Designing a nanobody against a bacterial orphan protein

The site on this bacterial orphan protein poses a problem of mixed chemistry. Its largely helical surface sets greasy side chains beside acids, bases and amides, so a binder must cover nonpolar patches while accommodating their polar neighbors. All structures and outcomes here reflect a computer model's reading of the interface, and none comes from an experiment.

Target sequence: MEMKDICPCVNLDCPNHGKCENCTSRHLNKGSLNYCAFYTVLPQLQEAVNASPESPAARKLAAMIETRLETYDKLMAKHGLTKQGQALLLKKVAGFSDY

Starting nanobody: QVQLVESGGGSVQPGGSLRLSCVVSGYTVSTYNNGWFRQVPGKGLEWVSGINRYILLPYYADSVKGRFTISQDNAKNTVYLQMNSLKPEDTAMYYCAATKSFLFSASSFDYWGKGTQVTVSS

A model of the two together, with the target as the first chain:
């Protein structure tokens, strides 16, 4: 089973899709989270903004998260992907490591 | 038009259980973050529970954690709140609400039901 077969990233046009070493290096150089990392921490981000939902910091963080999520929704629509399908792939990736 | 209709409220003794339902029309429940708020007379709205539309992860206020369970049934377009081990402090008007915002404050919710009363007393 190769990573390209279970890569959950919705940007199917990305030349690094399924190529985790290249994907990771690119995002480290950009200072950004790749798809897998973003969805891994999303539950903690939700708890963080809910702790003080009226604060300016929570509003700013929520807006940044929403922008990223809307971009992913558009990419899913472009490629005919579903949230249920990507959630299944995220579970498979989380179980992939032998470490 | 969007409509949220709560039901299942009522009176119970302390330690009892109730299941609230929120039947939604005008949008698909899976496309919104859905939540429950409650209001005690003389107090503001209190967030109780929500489901994140992106990963369908339930969230709870500390005061209800372990006692309440939020869920939704996409086929029935309905959101539920199972309330167990009810306390007099849970007495309130319960509202279901929906938002596309990641922020779960009352000001961020776009659609609201009319509420259903829950009364916990002997």
């Amino acid at each position: 089973m190769e990573m390209k077969d279970i890569c959950p990233c919705v940007n199917l046009d990305c030349p690094n899709h399924g190529k985790c070493e290249n994907c990771t290096s690119r995002h480290l150089n950009k200072g950004s989270l790749n798809y897998c990392a973003f969805y891994t921490v999303l539950p903690q981000l939700q708890e963080a903004v809910n702790a003080s939902p009226e604060s300016p910091a929570a509003r700013k963080l929520a807006a940044m998260i929403e922008t990223r999520l809307e971009t992913y929704d558009k990419l899913m629509a472009k490629h005919g992907l579903t949230k249920q399908g990507q959630a299944l792939l995220l579970k498979k990736v989380a179980g992939f490591s032998d470490y | 038009q969007v409509q949220l209709v709560e039901s299942g409220g009522g009176s119970v003794q302390p330690g009892g259980s109730l299941r609230l339902s929120c039947v939604v029309s005008g949008y698909t429940v899976s496309t919104y973050n859905n939540g429950w708020f409650r209001q005690v007379p003389g107090k503001g709205l209190e967030w109780v529970s929500g489901i994140n539309r992106y990963i369908l992860l339930p969230y709870y206020a500390d005061s209800v954690k372990g006692r309440f369970t939020i869920s939704q049934d996409n086929a029935k377009n309905t959101v539920y709140l199972q309330m167990n081990s009810l306390k007099p402090e849970d007495t309130a008007m319960y509202y279901c609400a929906a938002t596309k915002s990641f922020l779960f404050s009352a000001s961020s919710f776009d659609y609201w039901g009319k509420g259903t009363q829950v009364t916990v007393s002997s």

Residues are numbered sequentially along each chain, without an antibody numbering scheme. At the start, the binder's CDR2 loop lies along target residues including Tyr39, Pro43 and Leu69, while its CDR3 loop reaches Val49, Ala62 and Glu66. Every substitution is in the binder, and each variant is compared with the baseline, the best design so far.

Problem. Do Y59K and F102H together do anything to predicted binding?

Solution. Yes, they weaken it greatly, and the baseline stays. Binder Tyr59 in CDR2 rests on target Gln46 and Glu47, while Phe102 in CDR3 fills a largely nonpolar pocket including target Leu42, Val49, Ala62, Ile65 and Leu69. The variant has no reliable pose. Polar histidine plausibly suits that pocket poorly, but either substitution could be responsible.

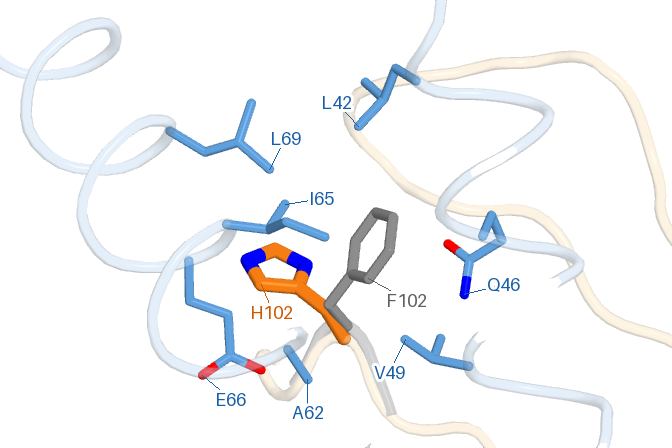
F102H overlaid on the earlier pose near target Leu42, Ile65 and Leu69, with the old side chain gray, the new one orange and target residues blue. These views use one predicted model apiece and draw its polar contacts as dashes; the text goes by what most predictions agree on, which may be fewer bonds.

Problem. Is the T31S, Y54M variant predicted to bind more strongly?

Solution. Yes, it appears stronger and becomes the baseline. In CDR2, Tyr54 touches target Leu69, whereas flexible Met54 also reaches Asp73, Met76 and Lys83. In CDR1, Thr31 has no steady contact and Ser31 only grazes target Lys83, to which binder Ser30 gains a backbone hydrogen bond. Broader packing may explain the gain, though this pair alone cannot assign credit.

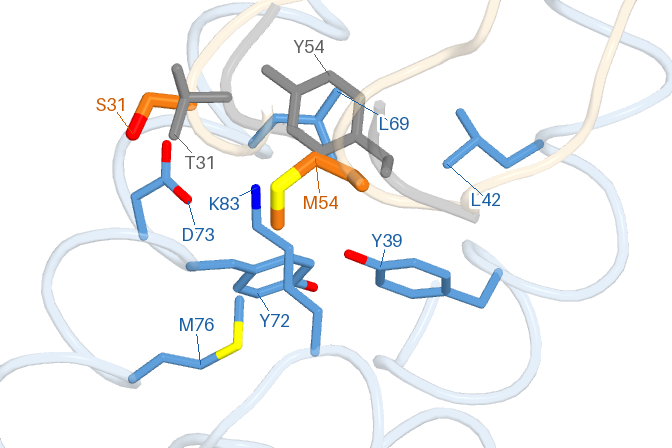
Y54M and T31S with target Leu69, Asp73, Met76 and Lys83.

Problem. Would you keep the F104I variant or drop it?

Solution. Drop it; predicted binding suffers badly. Phe104 in CDR3 lies against target Gln46 and Asn50, and with isoleucine the model finds no convincing arrangement. A flat ring can stack on amide groups, which a branched aliphatic side chain probably cannot imitate.

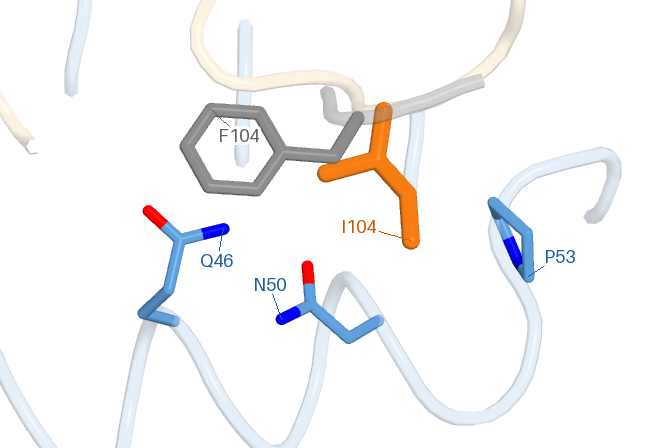
F104I beside target Gln46 and Asn50.

Problem. Determine whether the L103E, S105N variant retains, exceeds or falls short of the baseline's predicted binding.

Solution. It falls far short and is discarded. In CDR3, Leu103 nestles among target Val49, Pro53, Ala58, Arg59 and Ala62, while Ser105 touches target Pro53 and hydrogen-bonds to Glu54. The variant's placement is uncertain. Burying a carboxylate in a mostly nonpolar hollow is a likely cost, although asparagine may contribute.

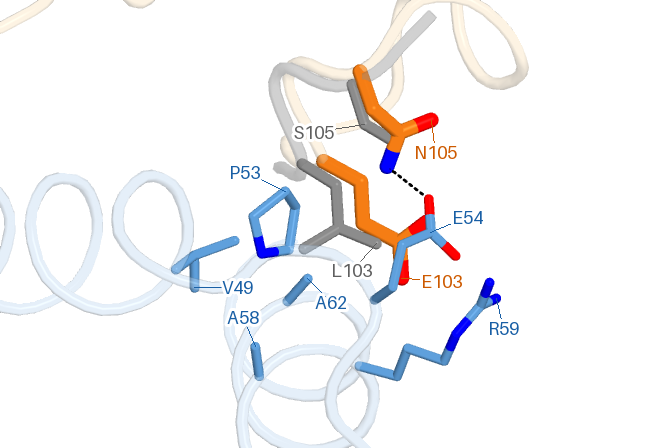
L103E and S105N with target Val49, Pro53, Glu54 and Arg59.

Problem. Does M54Y do anything to predicted binding?

Solution. Yes, it weakens it, so Met54 stays. The tyrosine touches target Leu69 and Asp73 but misses Met76 and Lys83, and binder Ser30 loses its hydrogen bond. Since Ser31 is present in both designs, methionine is the favored residue in this setting, perhaps for its better reach.

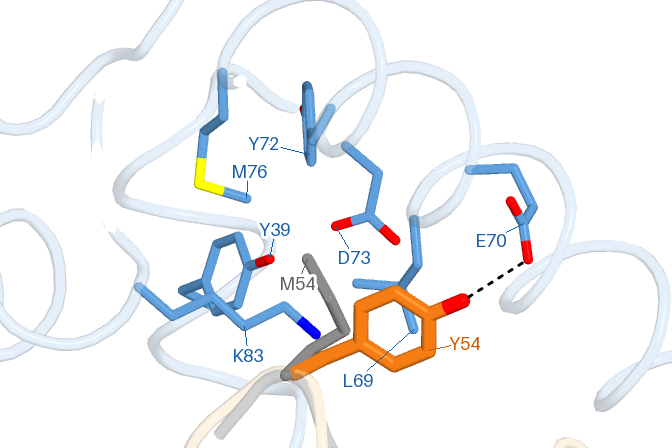
M54Y among target Leu69, Asp73, Met76 and Lys83.

Problem. Is the N52H, F102W variant predicted to bind more strongly?

Solution. No, it appears far weaker and is set aside. Asn52 in CDR2 hydrogen-bonds to target Gln46, and Phe102 adds backbone hydrogen bonds to target Gln46 and Glu66 alongside its pocket contacts. No dependable pose emerges for the variant. Tryptophan may overfill the pocket, or histidine may spoil the polar contact.

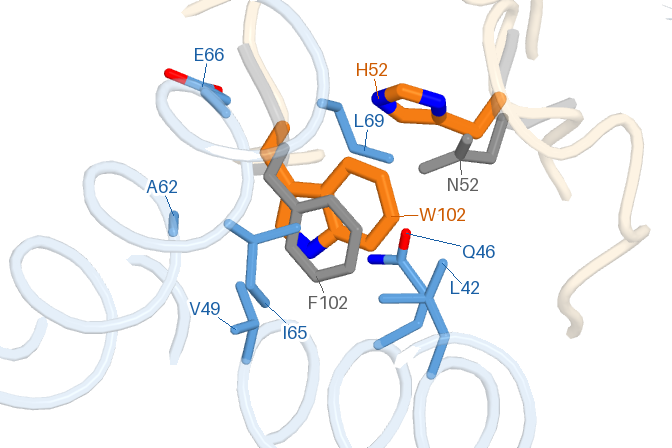
F102W and N52H with target Gln46, Ile65, Glu66 and Leu69.

Problem. Would you keep the L103P variant or drop it?

Solution. Drop it; modelled binding suffers severely. Leu103 covers the hollow around target Val49 and Ala62, while the proline variant has no trustworthy pose. Proline is shorter and restricts the backbone, so it may both vacate the hollow and distort CDR3.

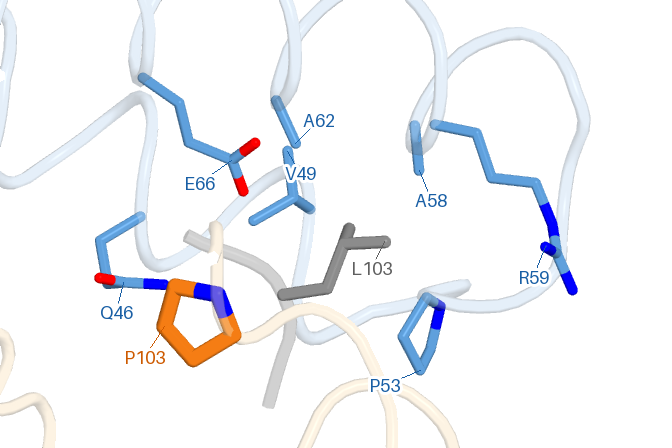
L103P overlaid on the earlier pose near target Val49, Pro53 and Ala62.

Problem. Determine whether R53Y retains, exceeds or falls short of the baseline's predicted binding.

Solution. It exceeds it and becomes the baseline. Arg53 in CDR2 forms a salt bridge with target Asp73 but also sits near the positive charge of Lys83. Tyr53 instead packs against that lysine, as binder Leu56 now does, although binder Ser30 loses its hydrogen bond. Relieving repulsion and adding packing apparently outweigh the lost salt bridge.

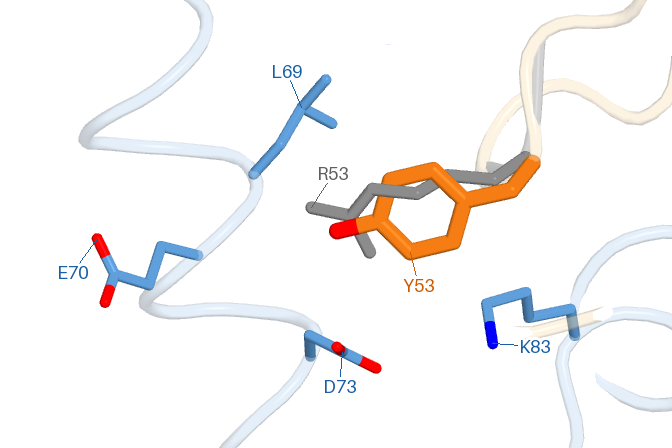
R53Y near target Asp73 and Lys83.

Problem. With Tyr53 in place, does M54Y do anything to predicted binding?

Solution. Yes, it strengthens it, and this variant is the new baseline. Met54 touches target Leu69, Tyr72, Asp73, Met76 and Lys83. Tyr54 gives up Asp73 but adds packing on target Tyr35 and Tyr39 and a hydrogen bond to Tyr35. Binder Tyr53 now hydrogen-bonds to target Asp73, and Ser30 regains its bond to Lys83. The same substitution loses beside Arg53, which suggests that the neighbor determines how this ring can settle.

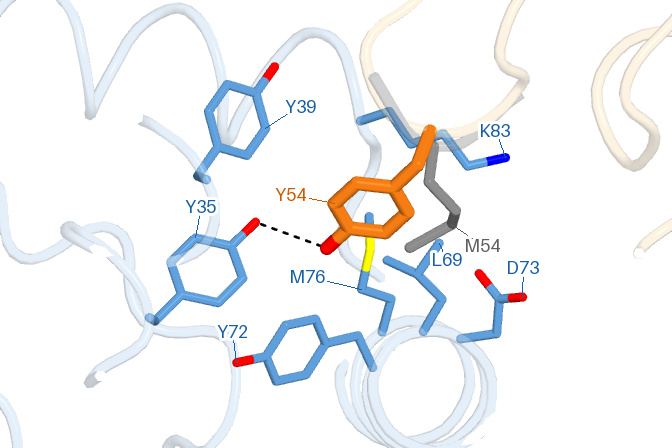
M54Y among target Tyr35, Tyr39, Tyr72 and Met76.

Problem. Is the Y53K variant predicted to bind more strongly?

Solution. No, it appears much weaker, and Tyr53 stays. The tyrosine packs on target Asp73 and Lys83 and hydrogen-bonds to Asp73; lysine makes only a backbone hydrogen bond to Lys83. Binder Tyr54 also loses its bond to target Tyr35. As with arginine, a positive charge seems less suitable here than a neutral ring.

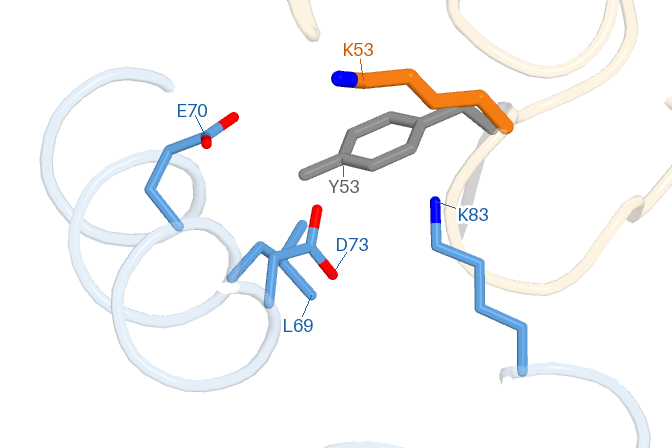
Y53K near target Asp73 and Lys83.

Problem. Would you keep the Y59F, F104W variant or drop it?

Solution. Keep it as the baseline; predicted binding improves. Phe59 trades the tyrosine's hydrogen bond to the backbone of target Pro43 for packing on that residue, while still touching Gln46 and Glu47. Trp104 rests on target Gln46 as phenylalanine does, and binder Leu56 gains contact with target Gln84. These modest shifts do not reveal which substitution helps.

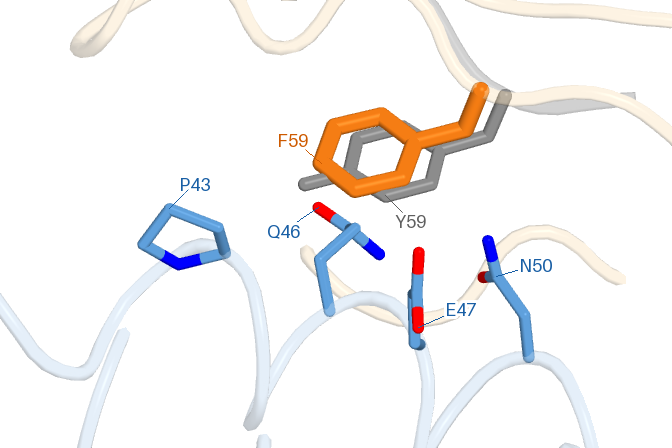
Y59F beside target Pro43, Gln46 and Glu47.

Problem. Determine whether L57R retains, exceeds or falls short of the baseline's predicted binding.

Solution. It falls far short, so Leu57 stays. Both side chains at this CDR2 position touch target Pro43, and arginine adds a salt bridge to Glu47. However, binder Ser30 and Tyr53 lose their backbone hydrogen bonds to target Lys83, and Tyr53 stops packing on Asp73. Accommodating arginine may shift the loop at a cost that an ion pair cannot repay.

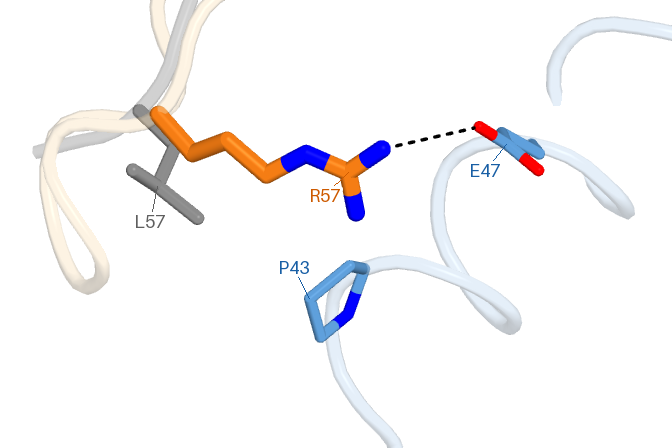
L57R beside target Pro43 and Glu47.

Problem. Do F102L and S105T together do anything to predicted binding?

Solution. Not really; they are neutral, and the baseline stands. Leu102 keeps the backbone hydrogen bonds and packing on target Ile65 and Glu66 but leaves much of the pocket untouched. Thr105 packs on target Glu54 where serine hydrogen-bonds to it. New contacts from binder Tyr53 to target Leu69 and binder Trp104 to target Asn50 may compensate.

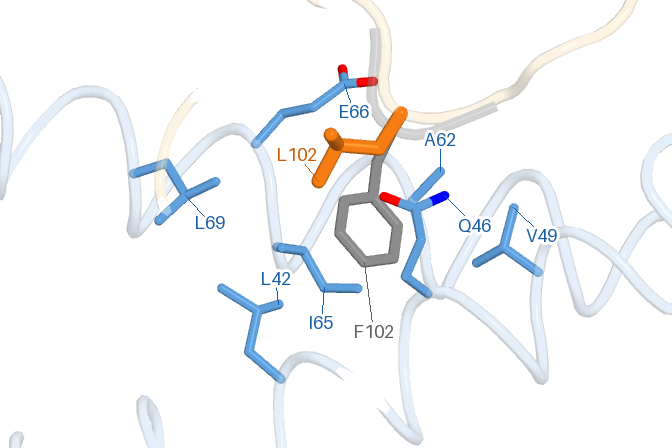
F102L near target Leu42, Val49, Ile65 and Glu66.

Problem. Is the V29I, L57R variant predicted to bind more strongly?

Solution. No, it appears far weaker and is discarded. Neither valine nor isoleucine at CDR1 position 29 steadily touches the target. Arg57 again pairs with target Glu47, and the same contacts to Asp73 and Lys83 vanish. L57R alone suffices to explain the result.

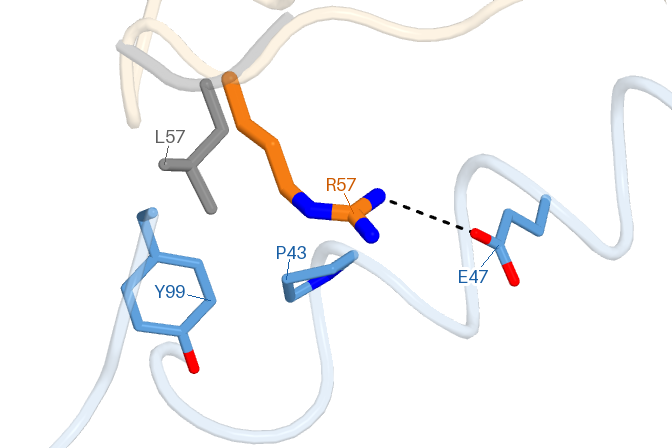
L57R with target Pro43, Glu47 and Tyr99.

Problem. Would you keep the S101R variant or drop it?

Solution. Either way; predicted binding barely shifts, and the baseline keeps Ser101. This CDR3 serine hydrogen-bonds to target Glu66, whereas arginine packs against it and forms a salt bridge. The cost of desolvating and ordering a long charged side chain may cancel the benefit.

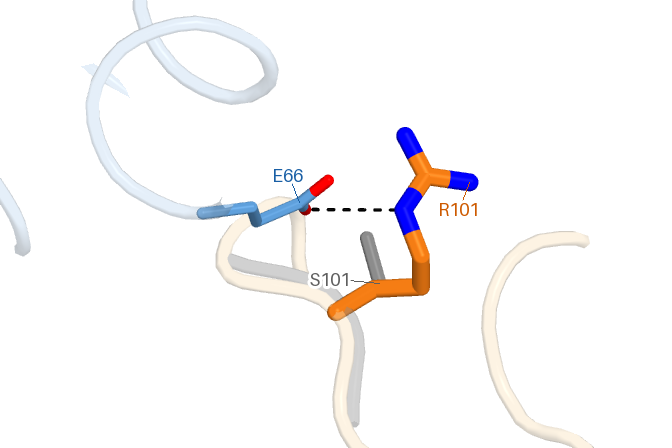
S101R beside target Glu66.

Problem. Determine whether the L57R, W104F variant retains, exceeds or falls short of the baseline's predicted binding.

Solution. It falls short by a wide margin and is dropped. Phe104 keeps the tryptophan's contact with target Gln46 and adds Asn50. Arg57 touches target Pro43 without a salt bridge, and the contacts to Asp73 and Lys83 again suffer. Because L57R is so costly alone, this says little about position 104.

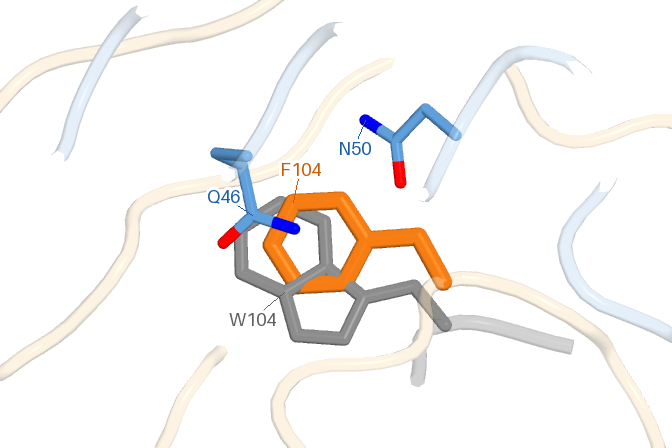
W104F beside target Gln46 and Asn50.

Problem. Do Y54E and S105K together do anything to predicted binding?

Solution. Yes, they weaken it sharply, and the baseline stays. Binder Glu54 forms a salt bridge with target Lys83 but approaches the negative Asp73 and abandons the ring's packing on Tyr35, Tyr39, Tyr72 and Met76. Binder Lys105 turns serine's hydrogen bond to target Glu54 into a salt bridge but approaches the positive Arg59. Each new charge meets repulsion as well as attraction, so either could contribute.

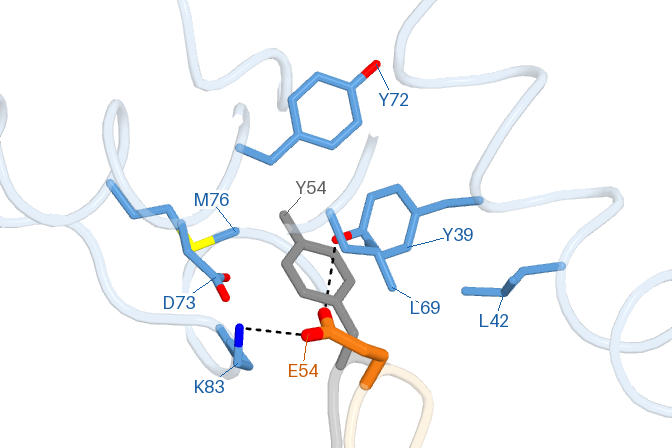
Y54E among target Tyr39, Leu69, Asp73 and Lys83.

Problem. Is the I55Y, S101R variant predicted to bind more strongly?

Solution. No, it appears much weaker and is not kept. Ile55 in CDR2 fits against target Tyr39, Leu42 and Pro43. Tyrosine loses the Pro43 contact, and binder Asn52 loses its bond to target Gln46. Arg101 again pairs with target Glu66. Since S101R alone is neutral, the bulkier Tyr55 is the likely cause.

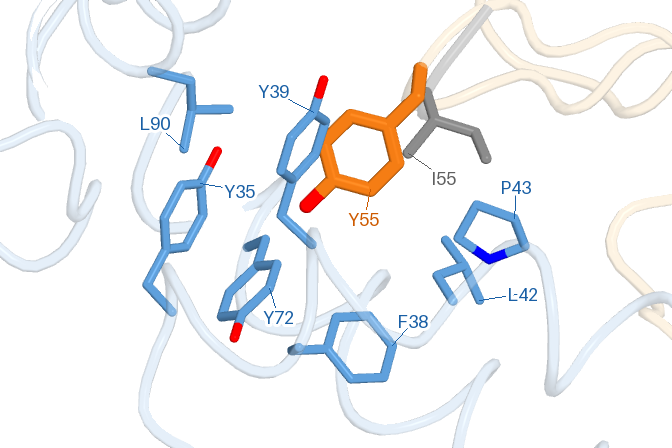
I55Y near target Tyr39, Leu42 and Pro43.

The best design overall carries T31S, R53Y, Y59F and F104W, with position 54 back at tyrosine. Its interface is modelled with confidence, and it is predicted to bind far better than the start.

Final nanobody: QVQLVESGGGSVQPGGSLRLSCVVSGYTVSSYNNGWFRQVPGKGLEWVSGINYYILLPFYADSVKGRFTISQDNAKNTVYLQMNSLKPEDTAMYYCAATKSFLWSASSFDYWGKGTQVTVSS

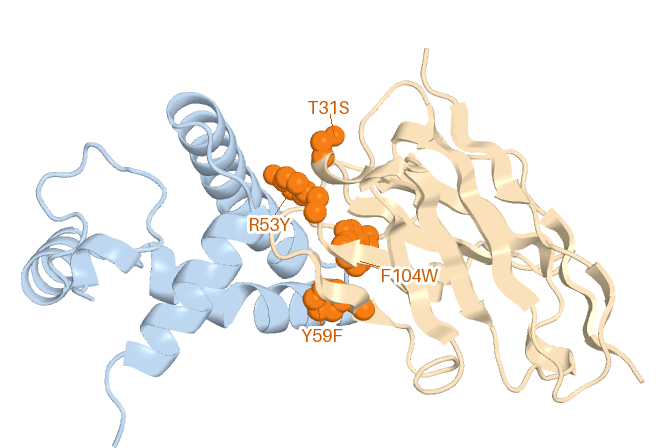
The final complex, with the target pale blue, the binder pale orange and side chains that differ from the start as orange spheres.

The predictions favor an interface carried by CDR2 and CDR3. In CDR2, they favor Tyr53 by target Asp73 and Lys83, together with Tyr54 against target Tyr35, Tyr39 and Met76; beside Arg53, methionine does better at 54. Aliphatic Ile55 and Leu57 and aromatic Phe59 cover the area around target Pro43, while Asn52 bonds to target Gln46.

In CDR3, they favor a hydrophobic residue at 102, either phenylalanine or, alongside Thr105, leucine. Leucine suits the hollow at 103, and an aromatic ring at 104 suits target Gln46. Small hydroxyl side chains suffice at 101 and 105.

They disfavor positive charge at 53 and 57, proline at 103, isoleucine at 104 and probably tyrosine at 55. Variants with histidine or tryptophan at 102, or glutamate at 54 or 103, also fare poorly, though only paired substitutions test these. No variant that adds a salt bridge improves predicted binding, so the model favors well-fitted neutral side chains that preserve the surrounding hydrogen bonds.